Designing a nanobody against HypA

The surface covered by this nanobody lay across a helix and a neighbouring strand of HypA, a hydrogenase maturation factor from Desulfuribacillus. It had a hydrophobic centre, with polar and acidic residues on either side. All structures here were computer models of the complex, and all binding outcomes were predicted from them rather than measured.

Target sequence: MHELSVMSGIIDVVSNSARENGIEKVKKVRLIVGQMSNALPDALQMGFEMLKETGPFTEDAVLEIEFIKTTVKCLDCEYEYHPEEGYIFTCPTCKSIRTEVIDGEQLYVDYYEGDESHDS

Starting nanobody sequence: QVQLVESGGGLVQAGGSLRLSCAASGRTISTYNMAWFRQAPGKEREFVAAVIGRSSTRYADSVKGRFTISRDNAKNTVFLQMNSLKPEDTAVYYCAANESPIFLPDSSQFDYWGQGTQVTVSS

A model of the two together, with the target as the first chain:
């Protein structure tokens, strides 16, 4: 459900860009997806396959996902770490709860590849 | 409406540094995708760096490690710190913004643009 809405947005952005740049067929989309985006890679892949026909994609178009782990910084001791569990951000070194997420919230299109339009 | 005004451009020797500013007015830009693009004479406008939503950043490979983008929400301003400048960095630098929930580093997807600021790097 959530990933379908996200994928619809991705397809809309890629489709609009392709139209503006004269690209008729898109064969690859590369996403950067942070752990904190709450978008699951497998569900995004499923959503792409379900919605791909609504966009300018070739039949064999692929979705490539780079997944980024959450990185948290302790504001008391400056230790940076990858939390083990979802959103529990207690510093493993000093046990402080004063922490800041510094990476892992991405959700964007890195690039897409396709062929330009032609008349033949 | 958002209005963007760049400043900080100029002439600098290779190896030098410049800091570009992009002051925004009309609306708070704290949640916008903010990007720098540049255009050299006779070339297409190319992506340089972006702050995506709240905290994510992205850099073009040609500037990674040398340029740093940042946003000061209190000043409603985006900065581009440019170090180790090379003659090929010579261009007009443009600040751009959009509110898209999905960022794509394609200039056609940006709604708001500044006037540009000239950066010239001499050998």
């Amino acid at each position: 459900m959530h990933e379908l809405s996200v994928m619809s947005g991705i397809i809309d952005v890629v489709s609009n860009s392709a139209r503006e740049n004269g690209i008729e067929k898109v064969k690859k989309v590369r996403l950067i997806v942070g752990q904190m985006s709450n978008a699951l890679p497998d569900a995004l892949q499923m959503g792409f396959e379900m919605l791909k026909e609504t966009g300018p994609f070739t039949e064999d178009a692929v979705l490539e996902i780079e997944f980024i782990k959450t990185t948290v910084k302790c504001l008391d001791c400056e230790y940076e770490y990858h939390p083990e569990e979802g959103y529990i951000f207690t510093c493993p070194t000093c046990k402080s709860i004063r922490t800041e997420v510094i990476d892992g919230e991405q959700l964007y299109v890195d690039y897409y590849e396709g062929d330009e339009s032609h008349d033949s | 409406q958002v209005q963007l005004v760049e400043s900080g451009g100029g002439l600098v020797q290779a190896g030098g540094s410049l800091r570009l500013s992009c002051a925004a007015s009309g609306r708070t830009i704290s949640t916008y995708n903010m990007a720098w693009f540049r255009q050299a004479p006779g070339k297409e406008r190319e992506f340089v760096a972006a702050v995506i939503g709240r905290s994510s950043t992205r850099y073009a490979d040609s500037v990674k490690g040398r340029f740093t983008i940042s946003r000061d929400n209190a000043k409603n301003t985006v900065f581009l710190q440019m170090n180790s400048l090379k003659p090929e960095d010579t261009a007009v630098y443009y600040c751009a913004a959009n509110e898209s929930p999905i960022f794509l580093p394609d200039s056609s997807q940006f709604d708001y643009w500044g006037q540009g600021t000239q950066v010239t790097v001499s050998s």

Numbering runs sequentially along each chain, without an antibody scheme. In the starting binder's CDR3 loop, I102 rested on target G9, I10 and V13, and L104 on target V13, V109 and Y112. Between them, F103 lay against target Y108 and paired its backbone with that of V109. Binder D106, S108 and Q109 met the helix's polar residues, while I52, S55 and R58 in CDR2 covered target E105, Y108 and D110. Each candidate was made from the best design so far, called the template.

1. The P105Y and S108L candidate was built from the starting design, and it was predicted to be by far the weaker binder. Binder P105 had grazed target V109 and D110, and S108 had rested on target E20. The candidate could not be placed reliably, so its contacts were unknown and neither edit could be singled out.

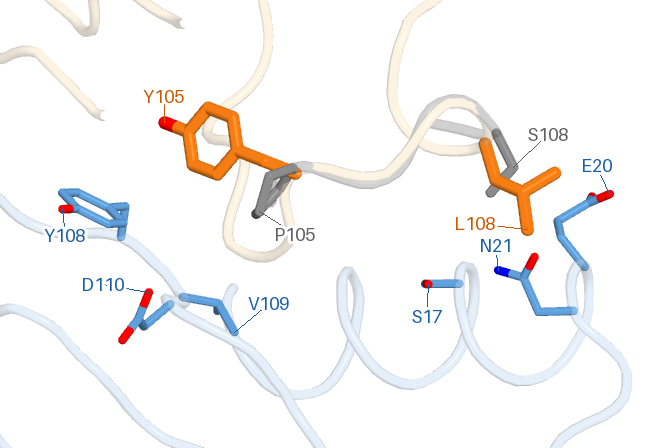
S108L and P105Y, laid onto the earlier pose, with old side chains gray, new ones orange, and target S17, E20, N21, Y108, V109 and D110 blue. The close-ups each come from a single predicted structure, whose polar contacts are dashed; the text counts only contacts that most of the models share.

2. Following S55R and P101R, the nanobody was predicted to bind more strongly. Binder S55 had hydrogen-bonded to target E105. R55 formed salt bridges with target E100 and E105, hydrogen-bonded to the V101 backbone and lay against target I102. Binder R101 hydrogen-bonded to target S5, where proline had made no steady contact. A long, positive side chain at 55 plausibly suited the acidic patch, although the edits were not tested separately. Both entered the template.

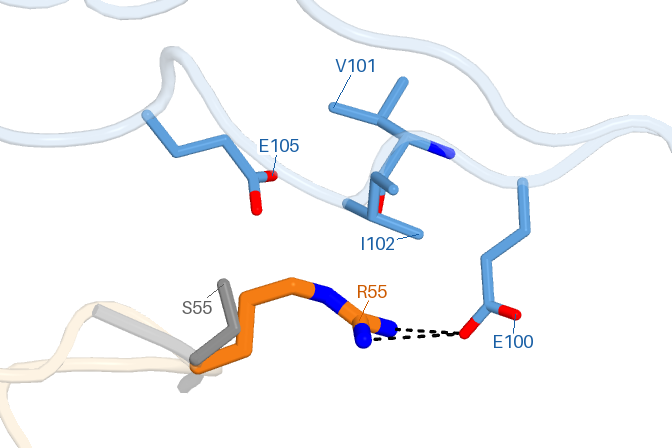
S55R with target E100, V101, I102 and E105.

3. With P105V, affinity was expected to fall sharply. Proline had brushed target V109 and D110; valine brushed only V109, while binder R58 gained packing against D110. These small changes did not explain the loss. Proline restricts the backbone, so it may have held CDR3 in a useful shape.

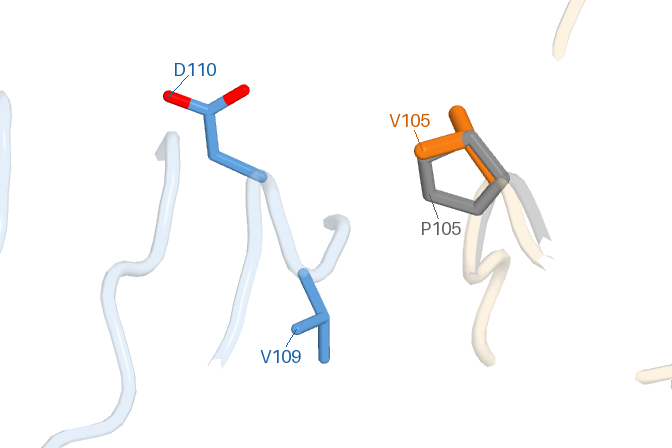
P105V with target V109 and D110.

4. The prediction for Q109L was an improvement. In the template, this CDR3 glutamine lay against target N16 and S17. Leucine kept both partners, and binder D106 gained packing against S17. A nonpolar side chain may have covered this part of the helix at a lower cost in shedding water. The edit was carried forward.

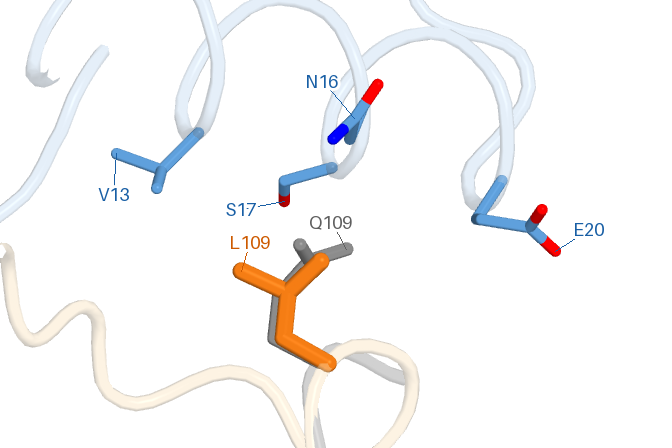
Q109L beside target V13, N16, S17 and E20.

5. When I52E was evaluated, its computed binding was much weaker than the template's. Binder I52 had leaned on target Y108, and no dependable arrangement emerged for the glutamate candidate. Putting a charge against an aromatic ring probably sacrificed a useful hydrophobic contact.

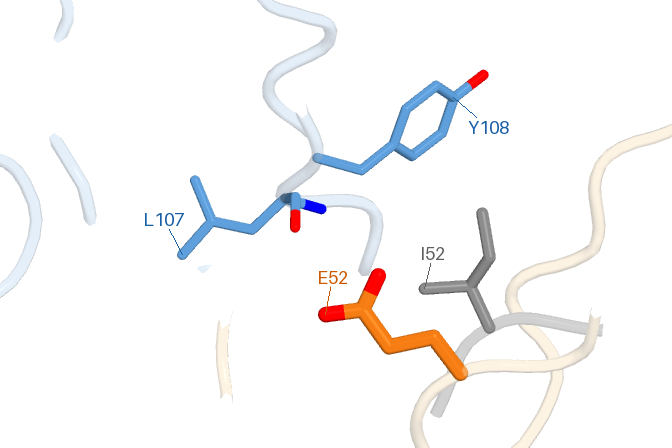
I52E beside target L107 and Y108.

6. The R55N and D106G candidate, built from the template, was modelled as much the weaker binder. Binder R55 had engaged target E100, V101 and E105, while D106 had hydrogen-bonded to target S17 and N21. The nanobody now sat differently, with N55 skimming target R30 and E66 and G106 lacking a steady partner. Removing polar anchors on both sides of the interface may have allowed the shift.

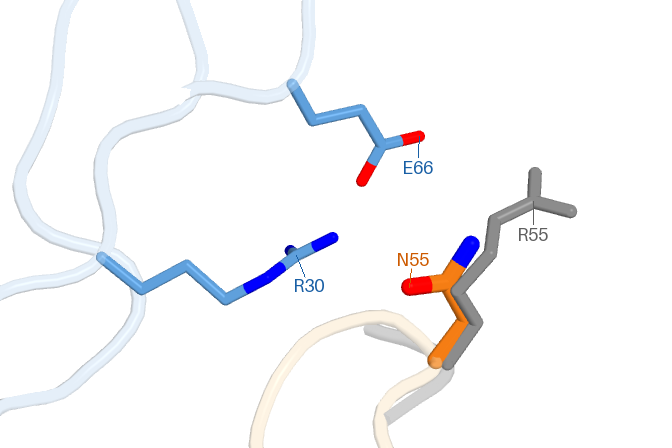
R55N with target R30 and E66, the old binder laid onto the new pose.

7. Following I102L and S108E, predicted binding was far weaker. Binder I102 had fitted against target G9, I10 and V13, and S108 against target E20, but the new complex was too uncertain to interpret. Leucine's different branching might have fitted the helix poorly, or glutamate might have been repelled by E20.

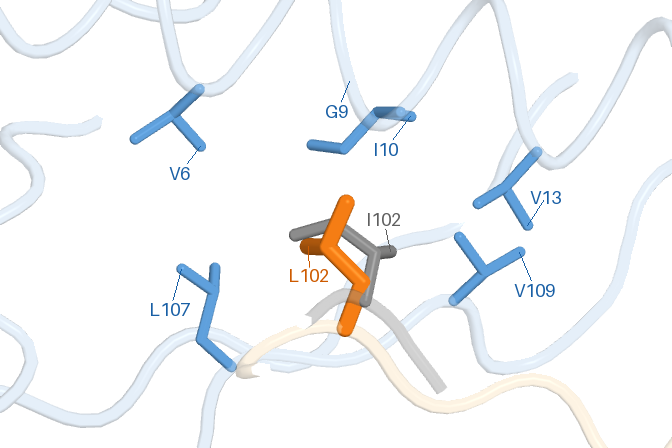
I102L among target V6, G9, I10, V13, L107 and V109.

8. With the binder carrying R55H and F103M, its affinity was expected to drop steeply. No trustworthy pose was found. Histidine, shorter and mostly neutral, was unlikely to reproduce arginine's salt bridges to target E100 and E105. Methionine could in principle keep the backbone bond to target V109, but lacked the aromatic ring of the residue that had met Y108.

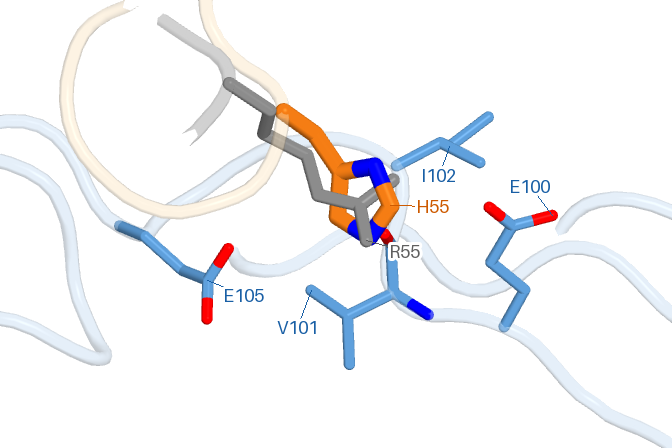
R55H with target E100, V101, I102 and E105.

9. The computed result for R55Y and L104A was a large setback. The candidate's placement was unresolved, leaving only the old contacts as a guide. Tyrosine removed the charge facing target E100 and E105, and alanine removed most of a side chain that in the template touched target V13, V14, S17, V109 and Y112. Either loss could have mattered.

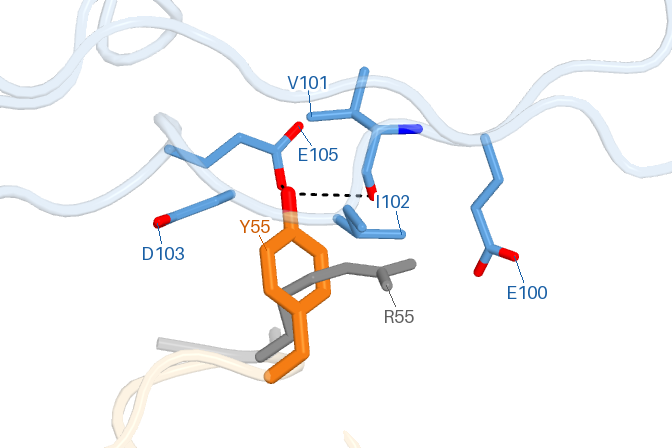
R55Y with target E100, V101, I102, D103 and E105.

10. Evaluated together, S56L and R58G gave far weaker predicted binding than the template. Binder S56 had touched target Q106, and leucine reached E105 as well. Glycine, however, kept neither R58's packing against target Y108 nor its salt bridge with D110. That loss seemed the likelier cause, though the paired edits could not establish it.

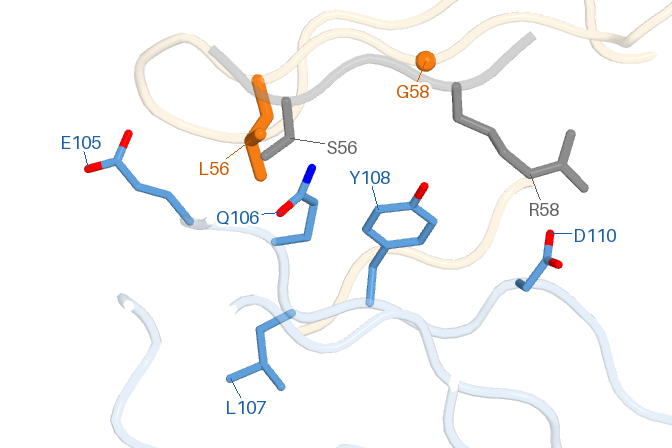
S56L and R58G with target E105, Q106, L107, Y108 and D110.

11. The R54E and L104F candidate was made from the template and was predicted to bind far less well. Binder R54 had formed a salt bridge with target E105, whereas glutamate found no steady partner, and binder R55 lost its bridge to target E100. F104 kept leucine's partners except target V14, and binder R58 gained a hydrogen bond to the target V109 backbone. A negative charge near the acidic patch plausibly contributed to the decline.

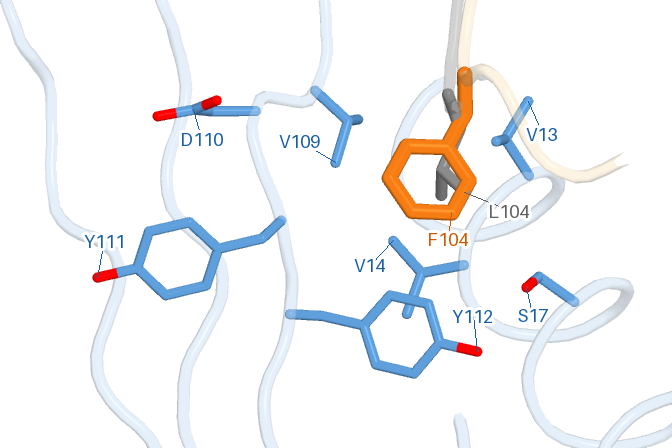
L104F with target V13, V14, S17, V109, D110, Y111 and Y112.

12. After R101K and F103M, modelled binding was much weaker, and the nanobody could not be positioned with confidence. Binder R101 had no steady contact in the current template, whereas F103 engaged target Y108 and V109. Both candidates containing F103M had now fared badly, suggesting a role for the ring, but each had carried a second edit.

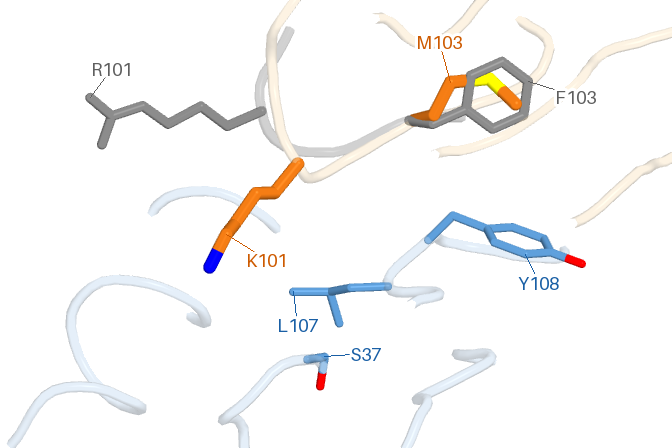
F103M and R101K with target S37, L107 and Y108.

13. With I102T in the binder, affinity was predicted to fall a long way. Isoleucine had covered target G9, I10 and V13, and threonine retained only I10 and V13. Glycine leaves a hollow on a helix surface, and the smaller, more polar threonine probably filled this nonpolar site less well.

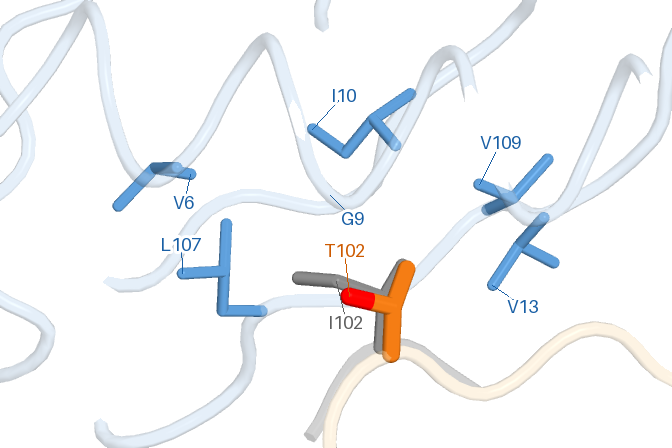
I102T among target V6, G9, I10, V13, L107 and V109.

14. D106H amounted to a major predicted setback. Aspartate had hydrogen-bonded to target S17 and N21. Histidine instead touched and hydrogen-bonded to target D119, with the nanobody in another pose. Since the candidate containing D106G had also moved, the short carboxylate appeared to help locate CDR3 on the helix.

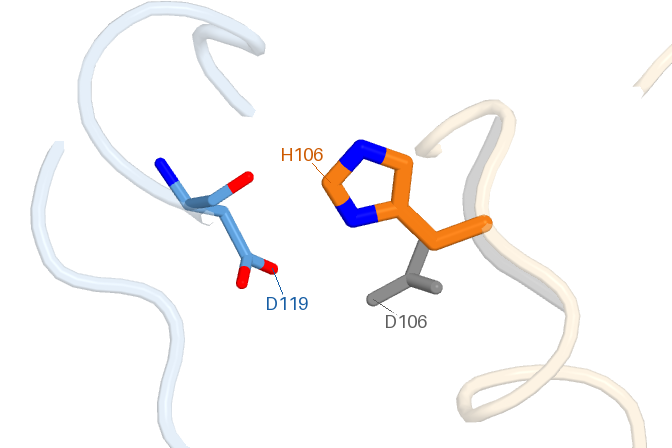
D106H with target D119, the old binder laid onto the new pose.

15. Evaluated alone, L104F was predicted to bind more weakly than the template. Phenylalanine kept target V13, S17, V109 and Y112 but traded V14 for Y111, and binder R58 again bonded to the target V109 backbone. Leucine may have fitted better between helix and strand than a flat ring. The loss was milder than in candidate 11, implying that R54E had added harm there.

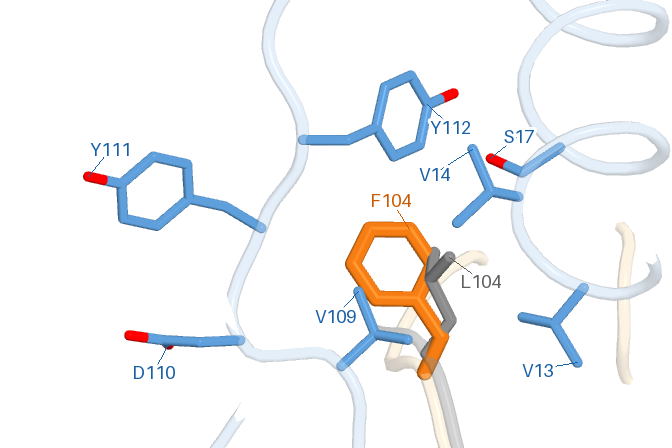
L104F among target V13, V14, S17, V109, D110, Y111 and Y112.

16. The S56Q and L109I candidate was derived from the template, and it was computed to be much the weaker binder. Q56 added a hydrogen bond to its existing contact with target Q106, and binder R58 and R101 also gained contacts. However, I109 touched target V13 instead of N16 and S17, and binder L104 lost target V14 and S17. Disturbed packing along the helix may have outweighed the gains.

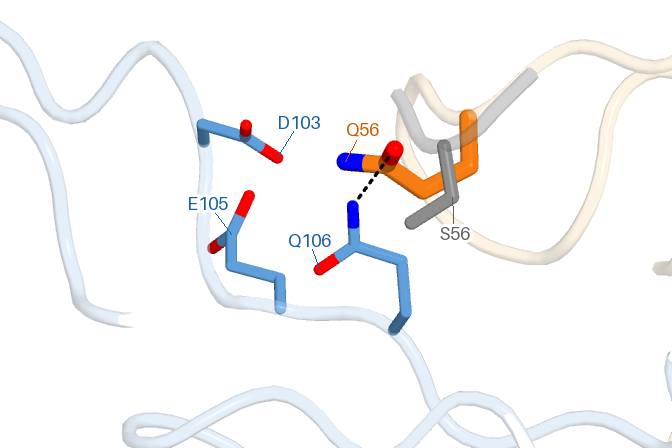
S56Q beside target D103, E105 and Q106.

17. Following L104T and S108I, the nanobody was expected to bind far more weakly. The model gave no reliable view of the new contacts. Threonine was shorter and more polar than the leucine that had spanned target V13, V14, V109 and Y112, while isoleucine put nonpolar bulk where serine had met target E20. Their effects could not be separated.

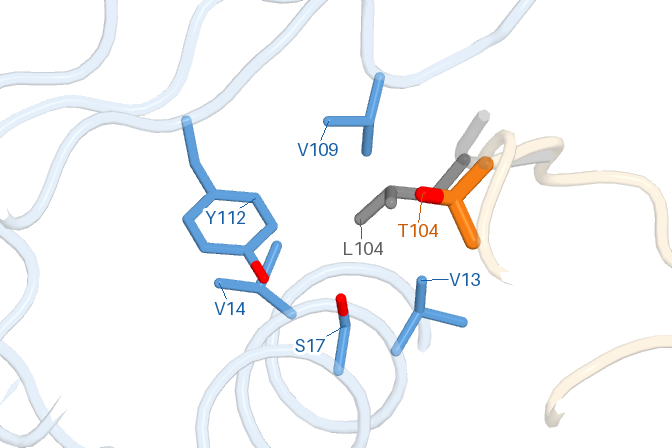
L104T with target V13, V14, S17, V109 and Y112.

The best design was candidate 4, carrying S55R, P101R and Q109L. It was predicted to bind far better than the starting nanobody, and its interface was modelled with moderate confidence.

Final sequence: QVQLVESGGGLVQAGGSLRLSCAASGRTISTYNMAWFRQAPGKEREFVAAVIGRRSTRYADSVKGRFTISRDNAKNTVFLQMNSLKPEDTAVYYCAANESRIFLPDSSLFDYWGQGTQVTVSS

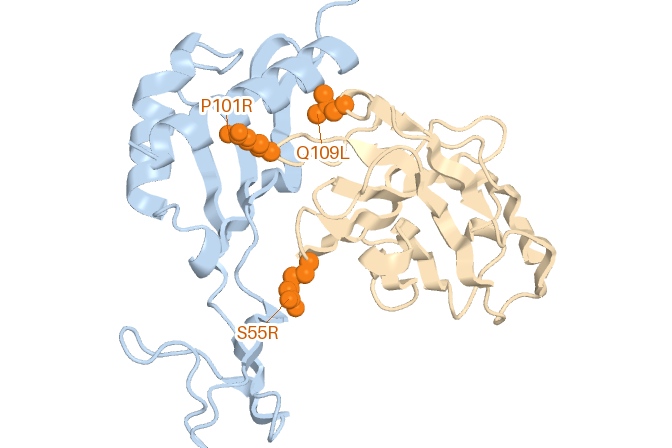
The final complex, with HypA pale blue, the nanobody pale orange and the side chains changed from the start as orange spheres.

At the centre of this site, the predictions favored closely fitted hydrophobic side chains in CDR3: isoleucine at 102 against the target helix, leucine at 104 between helix and strand and, less certainly, phenylalanine at 103 on target Y108. They also favored proline at binder position 105, perhaps for loop shape, aspartate at 106 for hydrogen bonds to target S17 and N21, and leucine at 109 over target N16 and S17.

In CDR2, they favored isoleucine at 52 against target Y108 and arginines at 54, 55 and 58 facing the acidic target residues E100, E105 and D110. Support for those arginines, and for a small serine at binder position 108, came from paired edits and was less direct. The predictions argued against acidic residues at binder positions 52 and 54, a smaller polar residue at 102, a bulkier ring at 104, and replacement of P105 or D106.